Researcher: The target is an Immunity protein 30 domain-containing protein from unclassified Oscillospiraceae, possibly just one domain of it.

Target sequence: MSLLWMEHEPEFLHLVDTAFDHCQKEQTSYFDALPKHVQRIIYRDTRYNIDFLYTAYVLNDDKIMKDYASWLLRLMKSVLKDNLPEKTEDYVFRHFEHIRQAISEVIPAEKQAALFALIDCAQAGIREGDAVFPYRKRSVFAL

Starting nanobody: DVQLQASGGGSVQAGGSLRLSCVASQNLDDLHTMGWYRQVPGSQRERVALIYAYSPTYAGSVEGRFTISRDNAKNSIYLQMNNLKPEDSAVYYCRARKYFQYWGQGTQVTVSS

Here is the predicted structure of the unmutated complex.
């Protein structure tokens, strides 16, 4: 419900657009060579990441962001493992850096500190998820 | 896939005006972010003007001179470019983005001093 109304907000749309542009520009050397369906997944995931960021922000619940990021890393290891020239953990971590950069450019200053803290929570979830999972197999499902 | 057709480019003298048009092959709704980028050979495409639902944004270099608009009934967006400068010379591309990103063919704008 709350996620649906954010899709119409110019601020949300602007943030998604800016974050994706940063991701694409940083990866210019290989992004255009990725299969078309992978390129579309990266954009779709940018929208989902920012949608969850706003959900965590509105609910004032940083655990949502941390749990989401940990789950996202596991999913992306399955989906992207053969299509990126780098470790998936590094890619996902840096994807949140692109979102952080976009926040600094698009979002009013009074909201930035809270959103940056949520990005920190997401990045902590990525590190802890990678370090805390000793098992070689996991359940993975599509979004 | 959505097809985008950009048009309206041409040659003008500095201080002149041009109006770019971009027509989509299928319905675009308010959730599509639409806009114009431009590119000079040897450089990356740079953002010129974007419209997020009903809210336009502009690169600093064109603010006050360029106006983006959309006409959903015609599946179109436009870029009115006034007081053109030689620095505005580039290939202009329109873009539509929702769950997927689509680019139009470029249209050349050349501004002579």
């Amino acid at each position: 419900m709350s996620l649906l109304w954010m899709e119409h907000e110019p601020e949300f749309l602007h943030l998604v657009d800016t974050a994706f542009d940063h991701c694409q520009k940083e990866q210019t050397s290989y992004f255009d060579a990725l299969p078309k369906h992978v390129q579309r997944i990266i954009y779709r995931d940018t929208r989902y990441n920012i949608d969850f960021l706003y959900t965590a922000y509105v609910l004032n619940d940083d655990k949502i962001m941390k749990d989401y990021a940990s789950w996202l890393l596991r999913l992306m290891k399955s989906v992207l493992k053969d299509n990126l020239p780098e470790k998936t953990e590094d890619y996902v971590f840096r994807h949140f850096e692109h979102i952080r950069q976009a926040i600094s450019e698009v979002i009013p200053a009074e909201k930035q500190a809270a959103l940056f803290a949520l990005i920190d929570c997401a990045q902590a979830g990525i590190r802890e998820g990678d370090a805390v999972f000793p098992y070689r197999k996991r359940s993975v499902f599509a979004l | 896939d959505v097809q985008l057709q950009a048009s309206g480019g041409g040659s003008v003298q500095a201080g002149g005006s041009l109006r770019l048009s971009c027509v989509a092959s299928q319905n675009l709704d308010d959730l599509h972010t639409m806009g114009w980028y431009r590119q000079v050979p040897g450089s990356q495409r740079e953002r010129v003007a974007l419209i997020y639902a009903y809210s336009p944004t502009y690169a600093g270099s064109v603010e006050g001179r360029f106006t983006i608009s959309r006409d959903n009934a015609k599946n179109s967006i436009y870029l009115q470019m006034n007081n053109l400068k030689p620095e505005d010379s580039a290939v202009y591309y329109c873009r539509a983005r929702k769950y997927f990103q689509y680019w139009g063919q470029g249209t050349q704008v050349t501004v002579s001093s």

How does the nanobody sit?

Modeller: It lies against a helical face. With residues numbered sequentially along each chain, Y52 in CDR2 rests on target P10, L13, H14 and D17, also hydrogen bonding to D17. In CDR3, R95 and R97 form salt bridges with that aspartate, and F100 lies against target R40. Framework Y37 hydrogen bonds to target D21. All structures and outcomes here are computed predictions, without experimental confirmation.

Researcher: What does D30->G/T57->N/R97->N do?

Modeller: It ranks lower than the start, which stays the running best. D30 in CDR1 and T57 in CDR2 only graze the target, but R97 pairs with target D17 and D21 and packs against F20 and Y43. Shorter, uncharged asparagine cannot make those salt bridges. That is a plausible cause, though the substitutions come together and the variant has no reliable pose.

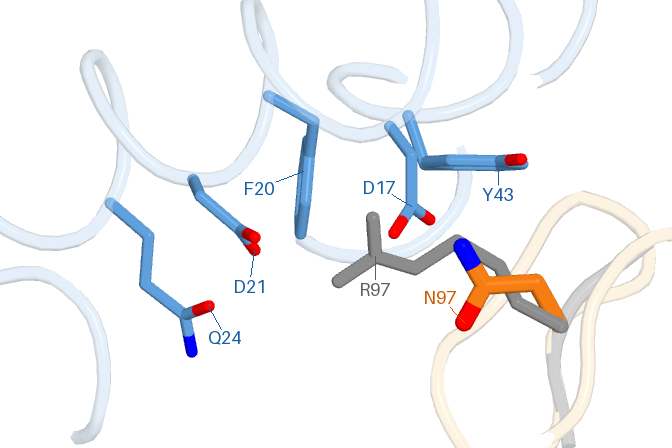
R97->N overlaid on the earlier pose near target D17, F20, D21 and Y43, with the old side chain gray, the new one orange and target residues blue. In every panel, a dashed line is a polar contact in that particular model; the text follows the consensus of the predictions, so the two can differ.

Researcher: And K98->R/Y99->W/F100->Y, in CDR3?

Modeller: The modelled interface deteriorates, and no placement is convincing. In the start, the K98 backbone hydrogen bonds to target Y43, while Y99 and F100 lie near target R40. All the replacements are larger, so crowding is possible, but none can be singled out.

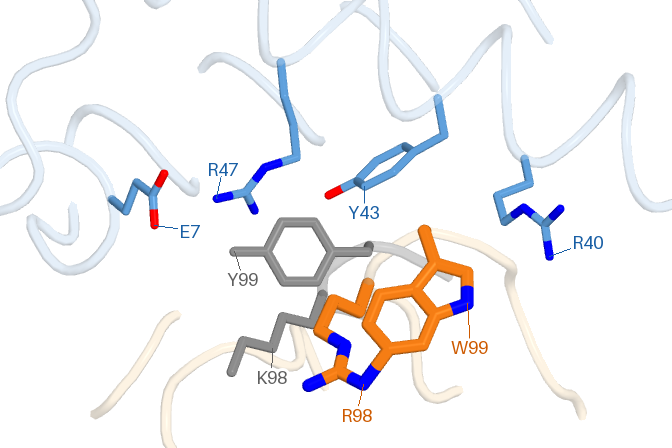
Y99->W and K98->R beside target R40, Y43 and R47.

Researcher: How does S55->K fare?

Modeller: It is a poorer predicted binder than the start. This CDR2 serine sits against target P10, and the long, charged lysine leaves the pose uncertain. That contact alone does not explain the decline.

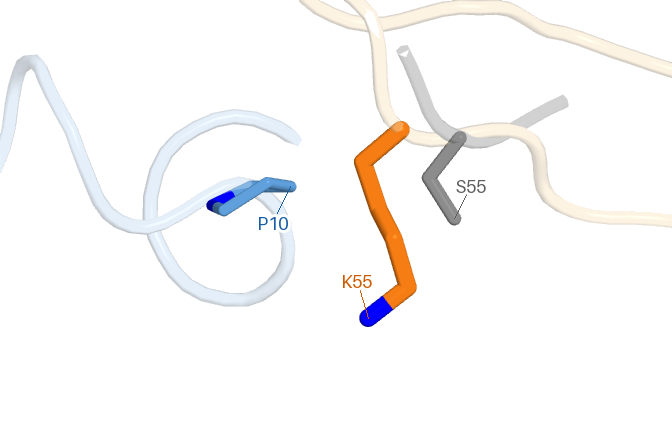
S55->K next to target P10.

Researcher: What about T57->V alone?

Modeller: By the score, it is inferior to the start. Threonine just brushes target H14, and valine keeps its shape while replacing the hydroxyl with a methyl. The variant cannot be placed confidently, for no reason evident in the contacts.

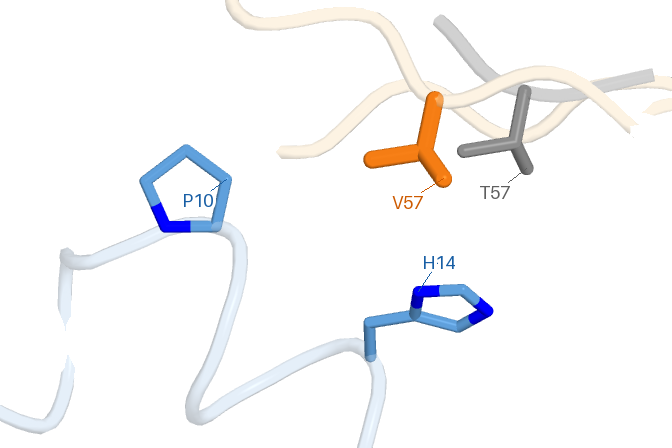
T57->V near target P10 and H14.

Researcher: And T57->V/Y99->H/F100->D?

Modeller: This ranks higher and becomes the running best. V57 packs against target H14, H99 lightly touches target R40 and Y43, and D100 forms a salt bridge with R40, where phenylalanine only packed. The binder's framework R47 gains hydrogen bonds to target T18 and the D17 backbone. Meanwhile, the hydrogen bonds from R97 to the target D17 backbone and from the K98 backbone to target Y43 disappear.

Since V57 alone ranks lower, the CDR3 substitutions appear necessary for the gain. An acid facing arginine makes chemical sense, but its share cannot be separated from that of H99.

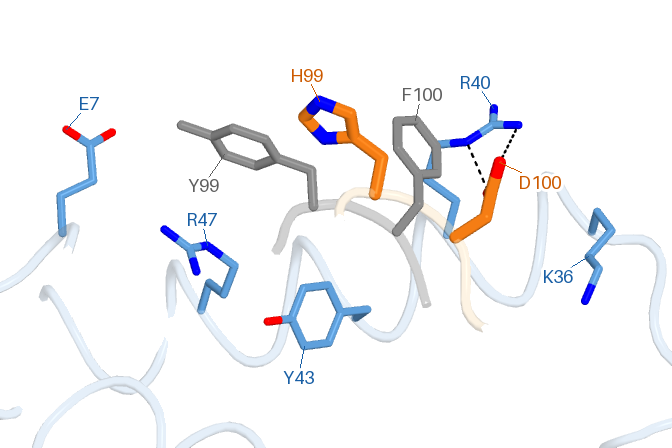
F100->D and Y99->H with target K36, R40, Y43 and R47.

Researcher: From there, what does L31->D change?

Modeller: The ranking is essentially level, so L31 stays. This CDR1 leucine packs against target H8, whereas aspartate hydrogen bonds to it. Histidine can accept either kind of partner, and the exchange seems an even one.

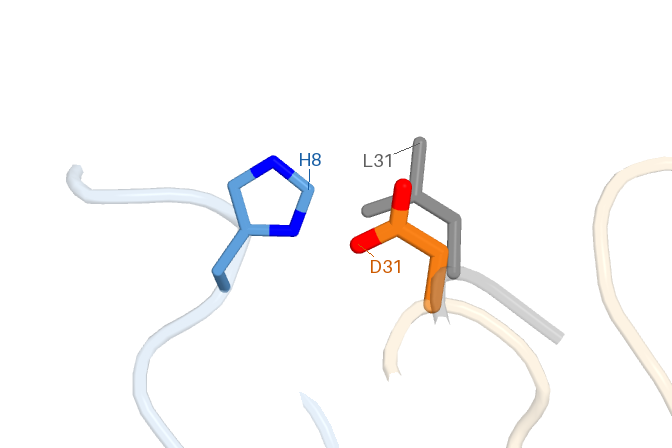
L31->D beside target H8.

Researcher: How about K98->T?

Modeller: The modelled interface improves, and this is the new running best. Both side chains make only glancing contact with target Y43. The differences lie elsewhere: H32 in CDR1 now packs on target L13 and hydrogen bonds to Y43, while R97 loses its salt bridge with target D17. The short, branched threonine may let the loops settle differently, or it may help to shed a positive charge near the target's arginines.

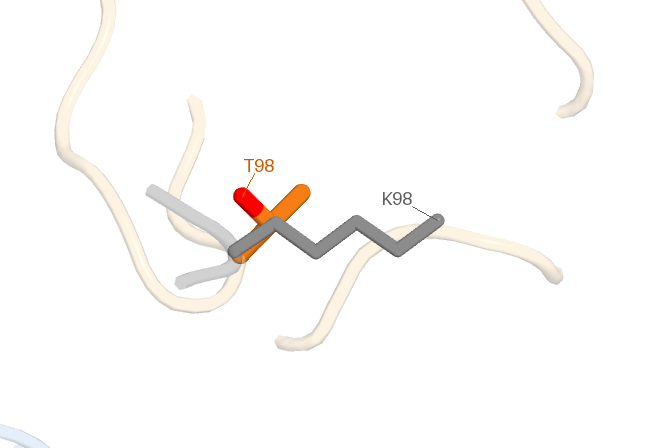
K98->T, with no target residue close enough to be drawn.

Researcher: What happens with H99->V?

Modeller: It ranks far below the running best, without a dependable pose. H99 by now packs against target R40. Valine is shorter and lacks a flat, polar ring, so it probably cannot reproduce that fit.

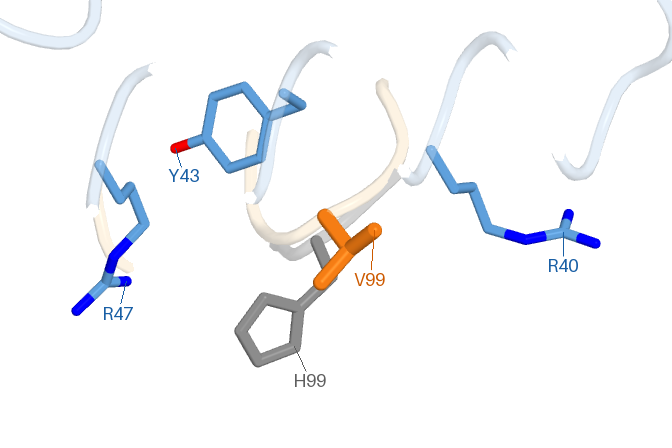
H99->V near target R40, Y43 and R47.

Researcher: And R95->F?

Modeller: That is a much poorer predicted binder. R95 supplies a salt bridge to target D17, and phenylalanine offers neither a charge nor a hydrogen bond donor. The new pose is unresolved, but depriving the aspartate of this partner is a likely cause.

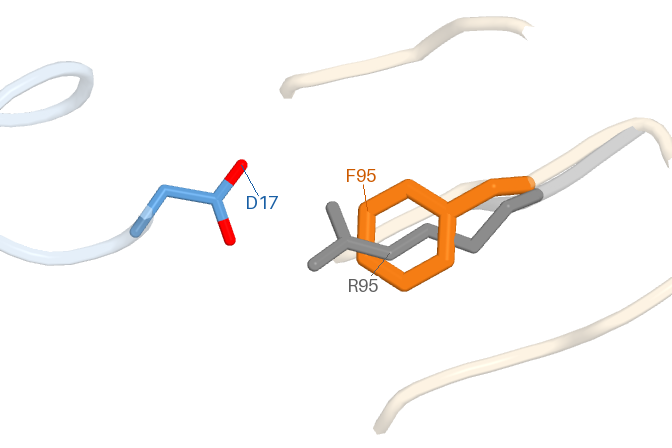
R95->F overlaid on the earlier pose beside target D17.

Researcher: What comes of S55->Y/H99->Y/D100->T?

Modeller: The modelled interface deteriorates sharply, leaving no trustworthy pose. D100 packs on target K36 and R40 and pairs with the latter's charge, which neutral threonine cannot do. The tyrosines also add bulk by target P10 and R40. Any of these could contribute.

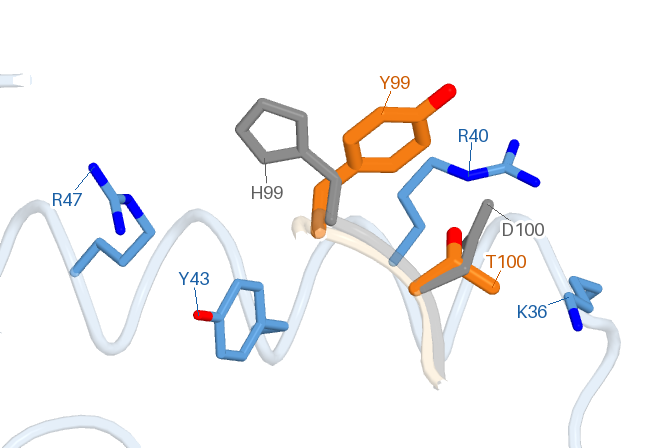
H99->Y and D100->T overlaid on the earlier pose with target K36, R40, Y43 and R47.

Researcher: How does Y52->Q/D100->F/Q101->A compare?

Modeller: It is far inferior by the score and has no clear placement. It gives up the Y52 ring across target P10, L13, H14 and D17, the D100 salt bridge, and a hydrogen bond from Q101 in CDR3 to target Q24. Glutamine at 52 could still hydrogen bond but would probably cover less of the helix. The losses cannot be weighed separately.

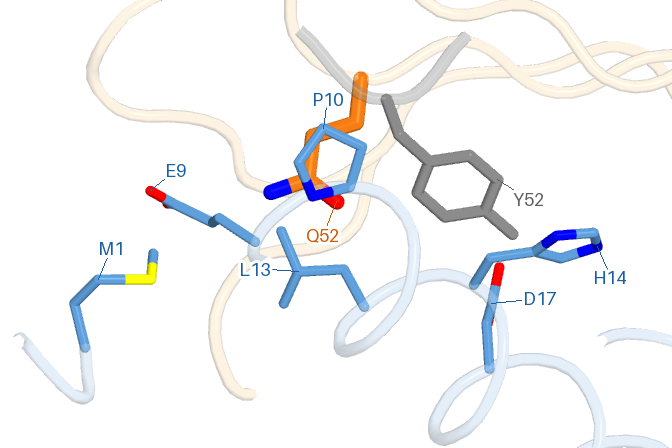
Y52->Q overlaid on the earlier pose near target P10, L13, H14 and D17.

Researcher: What about R97->Y?

Modeller: It ranks much lower, with an uncertain pose. In the running best, R97 simply packs against target Y43, so a broken salt bridge is not the explanation. Arginine's flexibility, or its positive charge near the target's acids, may matter here. Both tyrosine and the earlier asparagine lack those properties.

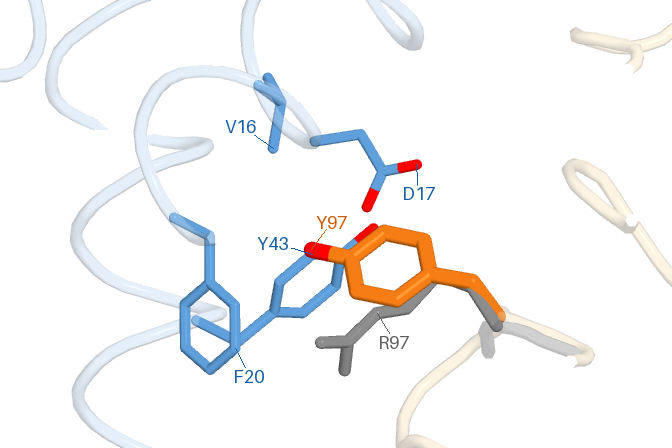
R97->Y overlaid on the earlier pose among target D17, F20 and Y43.

Researcher: And L50->I/Y52->R/R95->N?

Modeller: Predicted binding is far poorer, and no pose is credible. L50 in CDR2 scarcely reaches target D17, but Y52 and R95 both engage it directly. An arginine at 52 might in principle replace the charge lost at 95, yet this combination shows no such rescue.

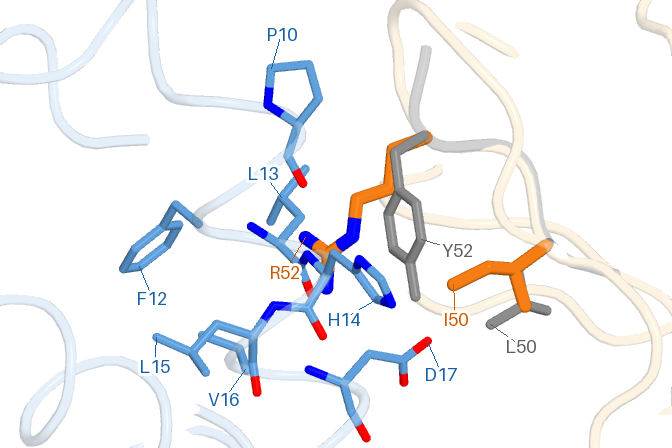
Y52->R and L50->I overlaid on the earlier pose by target P10, L13, H14 and D17.

Researcher: In CDR1, what does T33->L do?

Modeller: The variant falls well below the running best. T33 sits at the edge of contact with target D17. With no reliable pose, I can only infer that a larger, hydrophobic side chain fits badly beside a carboxylate surrounded by polar partners.

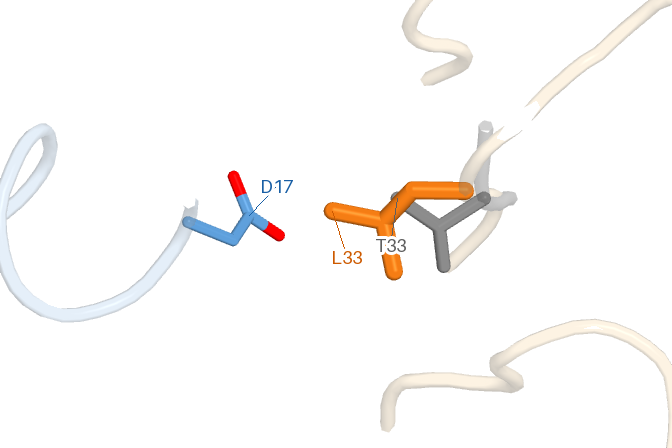
T33->L overlaid on the earlier pose next to target D17.

Researcher: And T33->S?

Modeller: This is superior by the score and takes over as the running best. Serine hydrogen bonds to target D17, which threonine only grazes. R97 also regains its salt bridge with D17, and H99 gains a hydrogen bond to target R47. Dropping the methyl may free the hydroxyl to face the carboxylate. Together with the leucine result, this suggests a tight, polar spot.

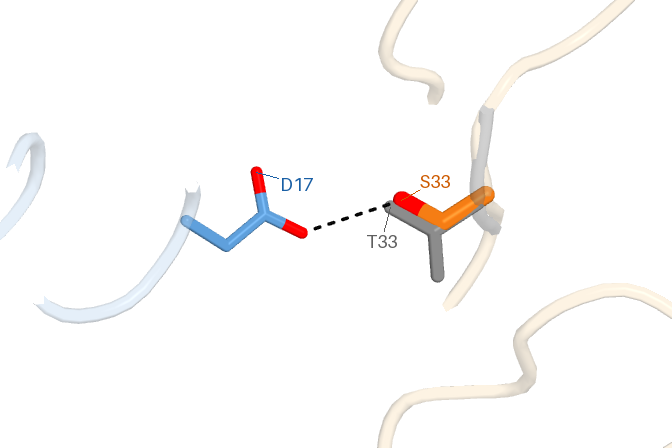
T33->S next to target D17.

Researcher: How does Y52->D/D100->A/Q101->L turn out?

Modeller: It ranks far lower and cannot be positioned with confidence. Aspartate replaces the tyrosine ring with a negative charge near target D17, where repulsion is plausible. Alanine and leucine also forfeit the polar links to target R40 and Q24, so the cause may be shared.

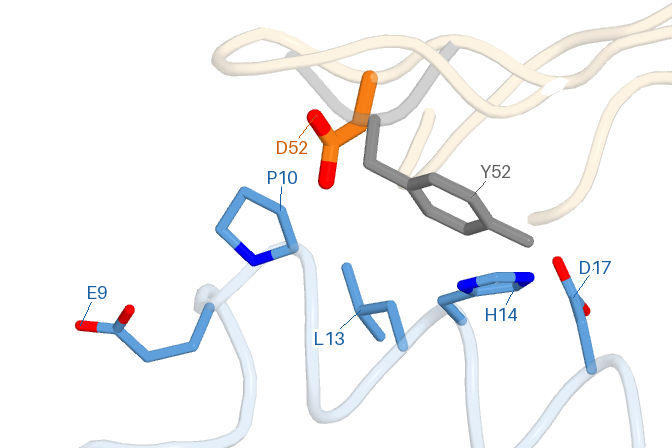
Y52->D overlaid on the earlier pose near target E9, P10, L13, H14 and D17.

Researcher: What does S55->K do on the current running best?

Modeller: The ranking hardly moves, and S55 is retained. Lysine packs against target P10 as serine does. The same substitution lowers the starting design's rank, so its effect depends on the background. Perhaps the rest of the interface now holds the pose well enough to tolerate it.

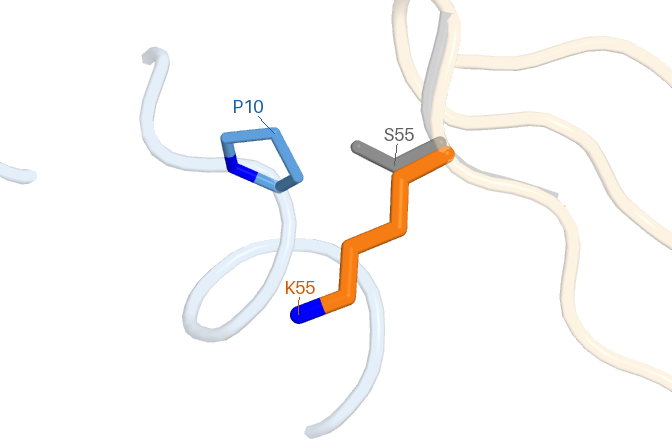
S55->K against target P10.

Researcher: And Y52->S/S55->Y/T98->S?

Modeller: The modelled interface deteriorates greatly, with no dependable pose. Serine at 52 is too small to span target P10, L13, H14 and D17, and a tyrosine at 55, by P10, evidently does not compensate. T98 has little direct contact, but its substitution could also contribute.

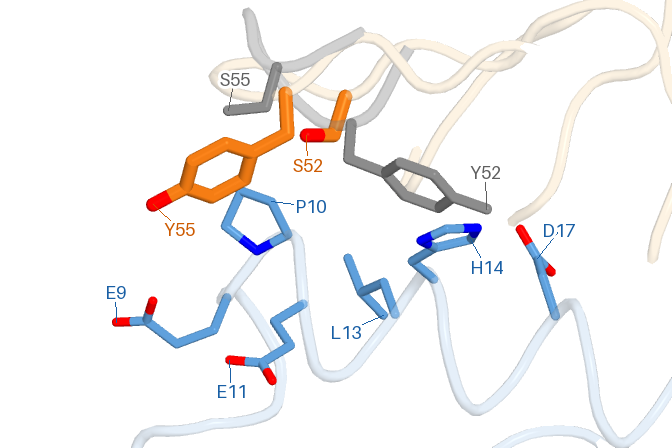
S55->Y and Y52->S overlaid on the earlier pose near target P10, L13, H14 and D17.

Researcher: Which design is best overall?

Modeller: The one carrying T33->S/T57->V/K98->T/Y99->H/F100->D. It ranks far above the start, although its predicted interface is only moderately confident.

Final sequence: DVQLQASGGGSVQAGGSLRLSCVASQNLDDLHSMGWYRQVPGSQRERVALIYAYSPVYAGSVEGRFTISRDNAKNSIYLQMNNLKPEDSAVYYCRARTHDQYWGQGTQVTVSS

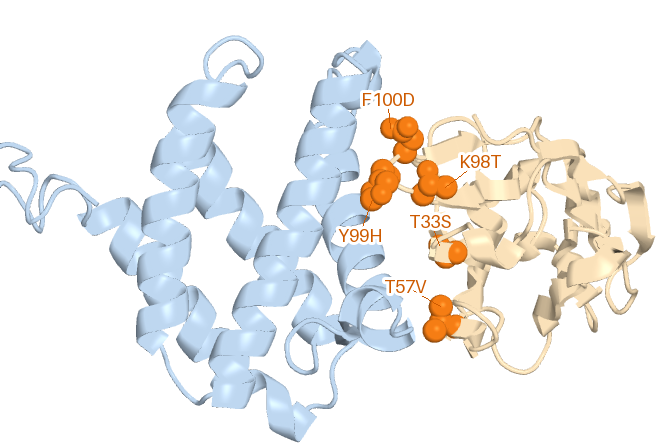
The whole final complex, with the target pale blue, the binder pale orange and side chains that differ from the start as orange spheres.

Researcher: What does this target want from a binder?

Modeller: The predictions favor positive charges and hydrogen bond donors around target D17: arginines at binder 95 and 97, a small serine at 33, and tyrosine at 52, whose ring also covers target P10, L13 and H14. On the basic patch, they favor histidine at binder 99, against target R40 and R47, alongside aspartate at 100, by target K36 and R40. Threonine is preferred to lysine at 98, apparently indirectly.

Binder H32 adds contact with target L13 and Y43, V57 with target H14, and Q101 with target Q24. The framework takes part too: binder Y37 and R47 engage target D21, and binder Q44 reaches target K25 and T28. Positions 31 and 55 show some tolerance, depending on background in the case of 55.

The predictions argue against hydrophobic bulk at 33, aromatics in place of R95 or R97, and valine at 99. Replacing Y52 or removing the acid at 100 also looks unfavorable, though that evidence comes only from combined substitutions.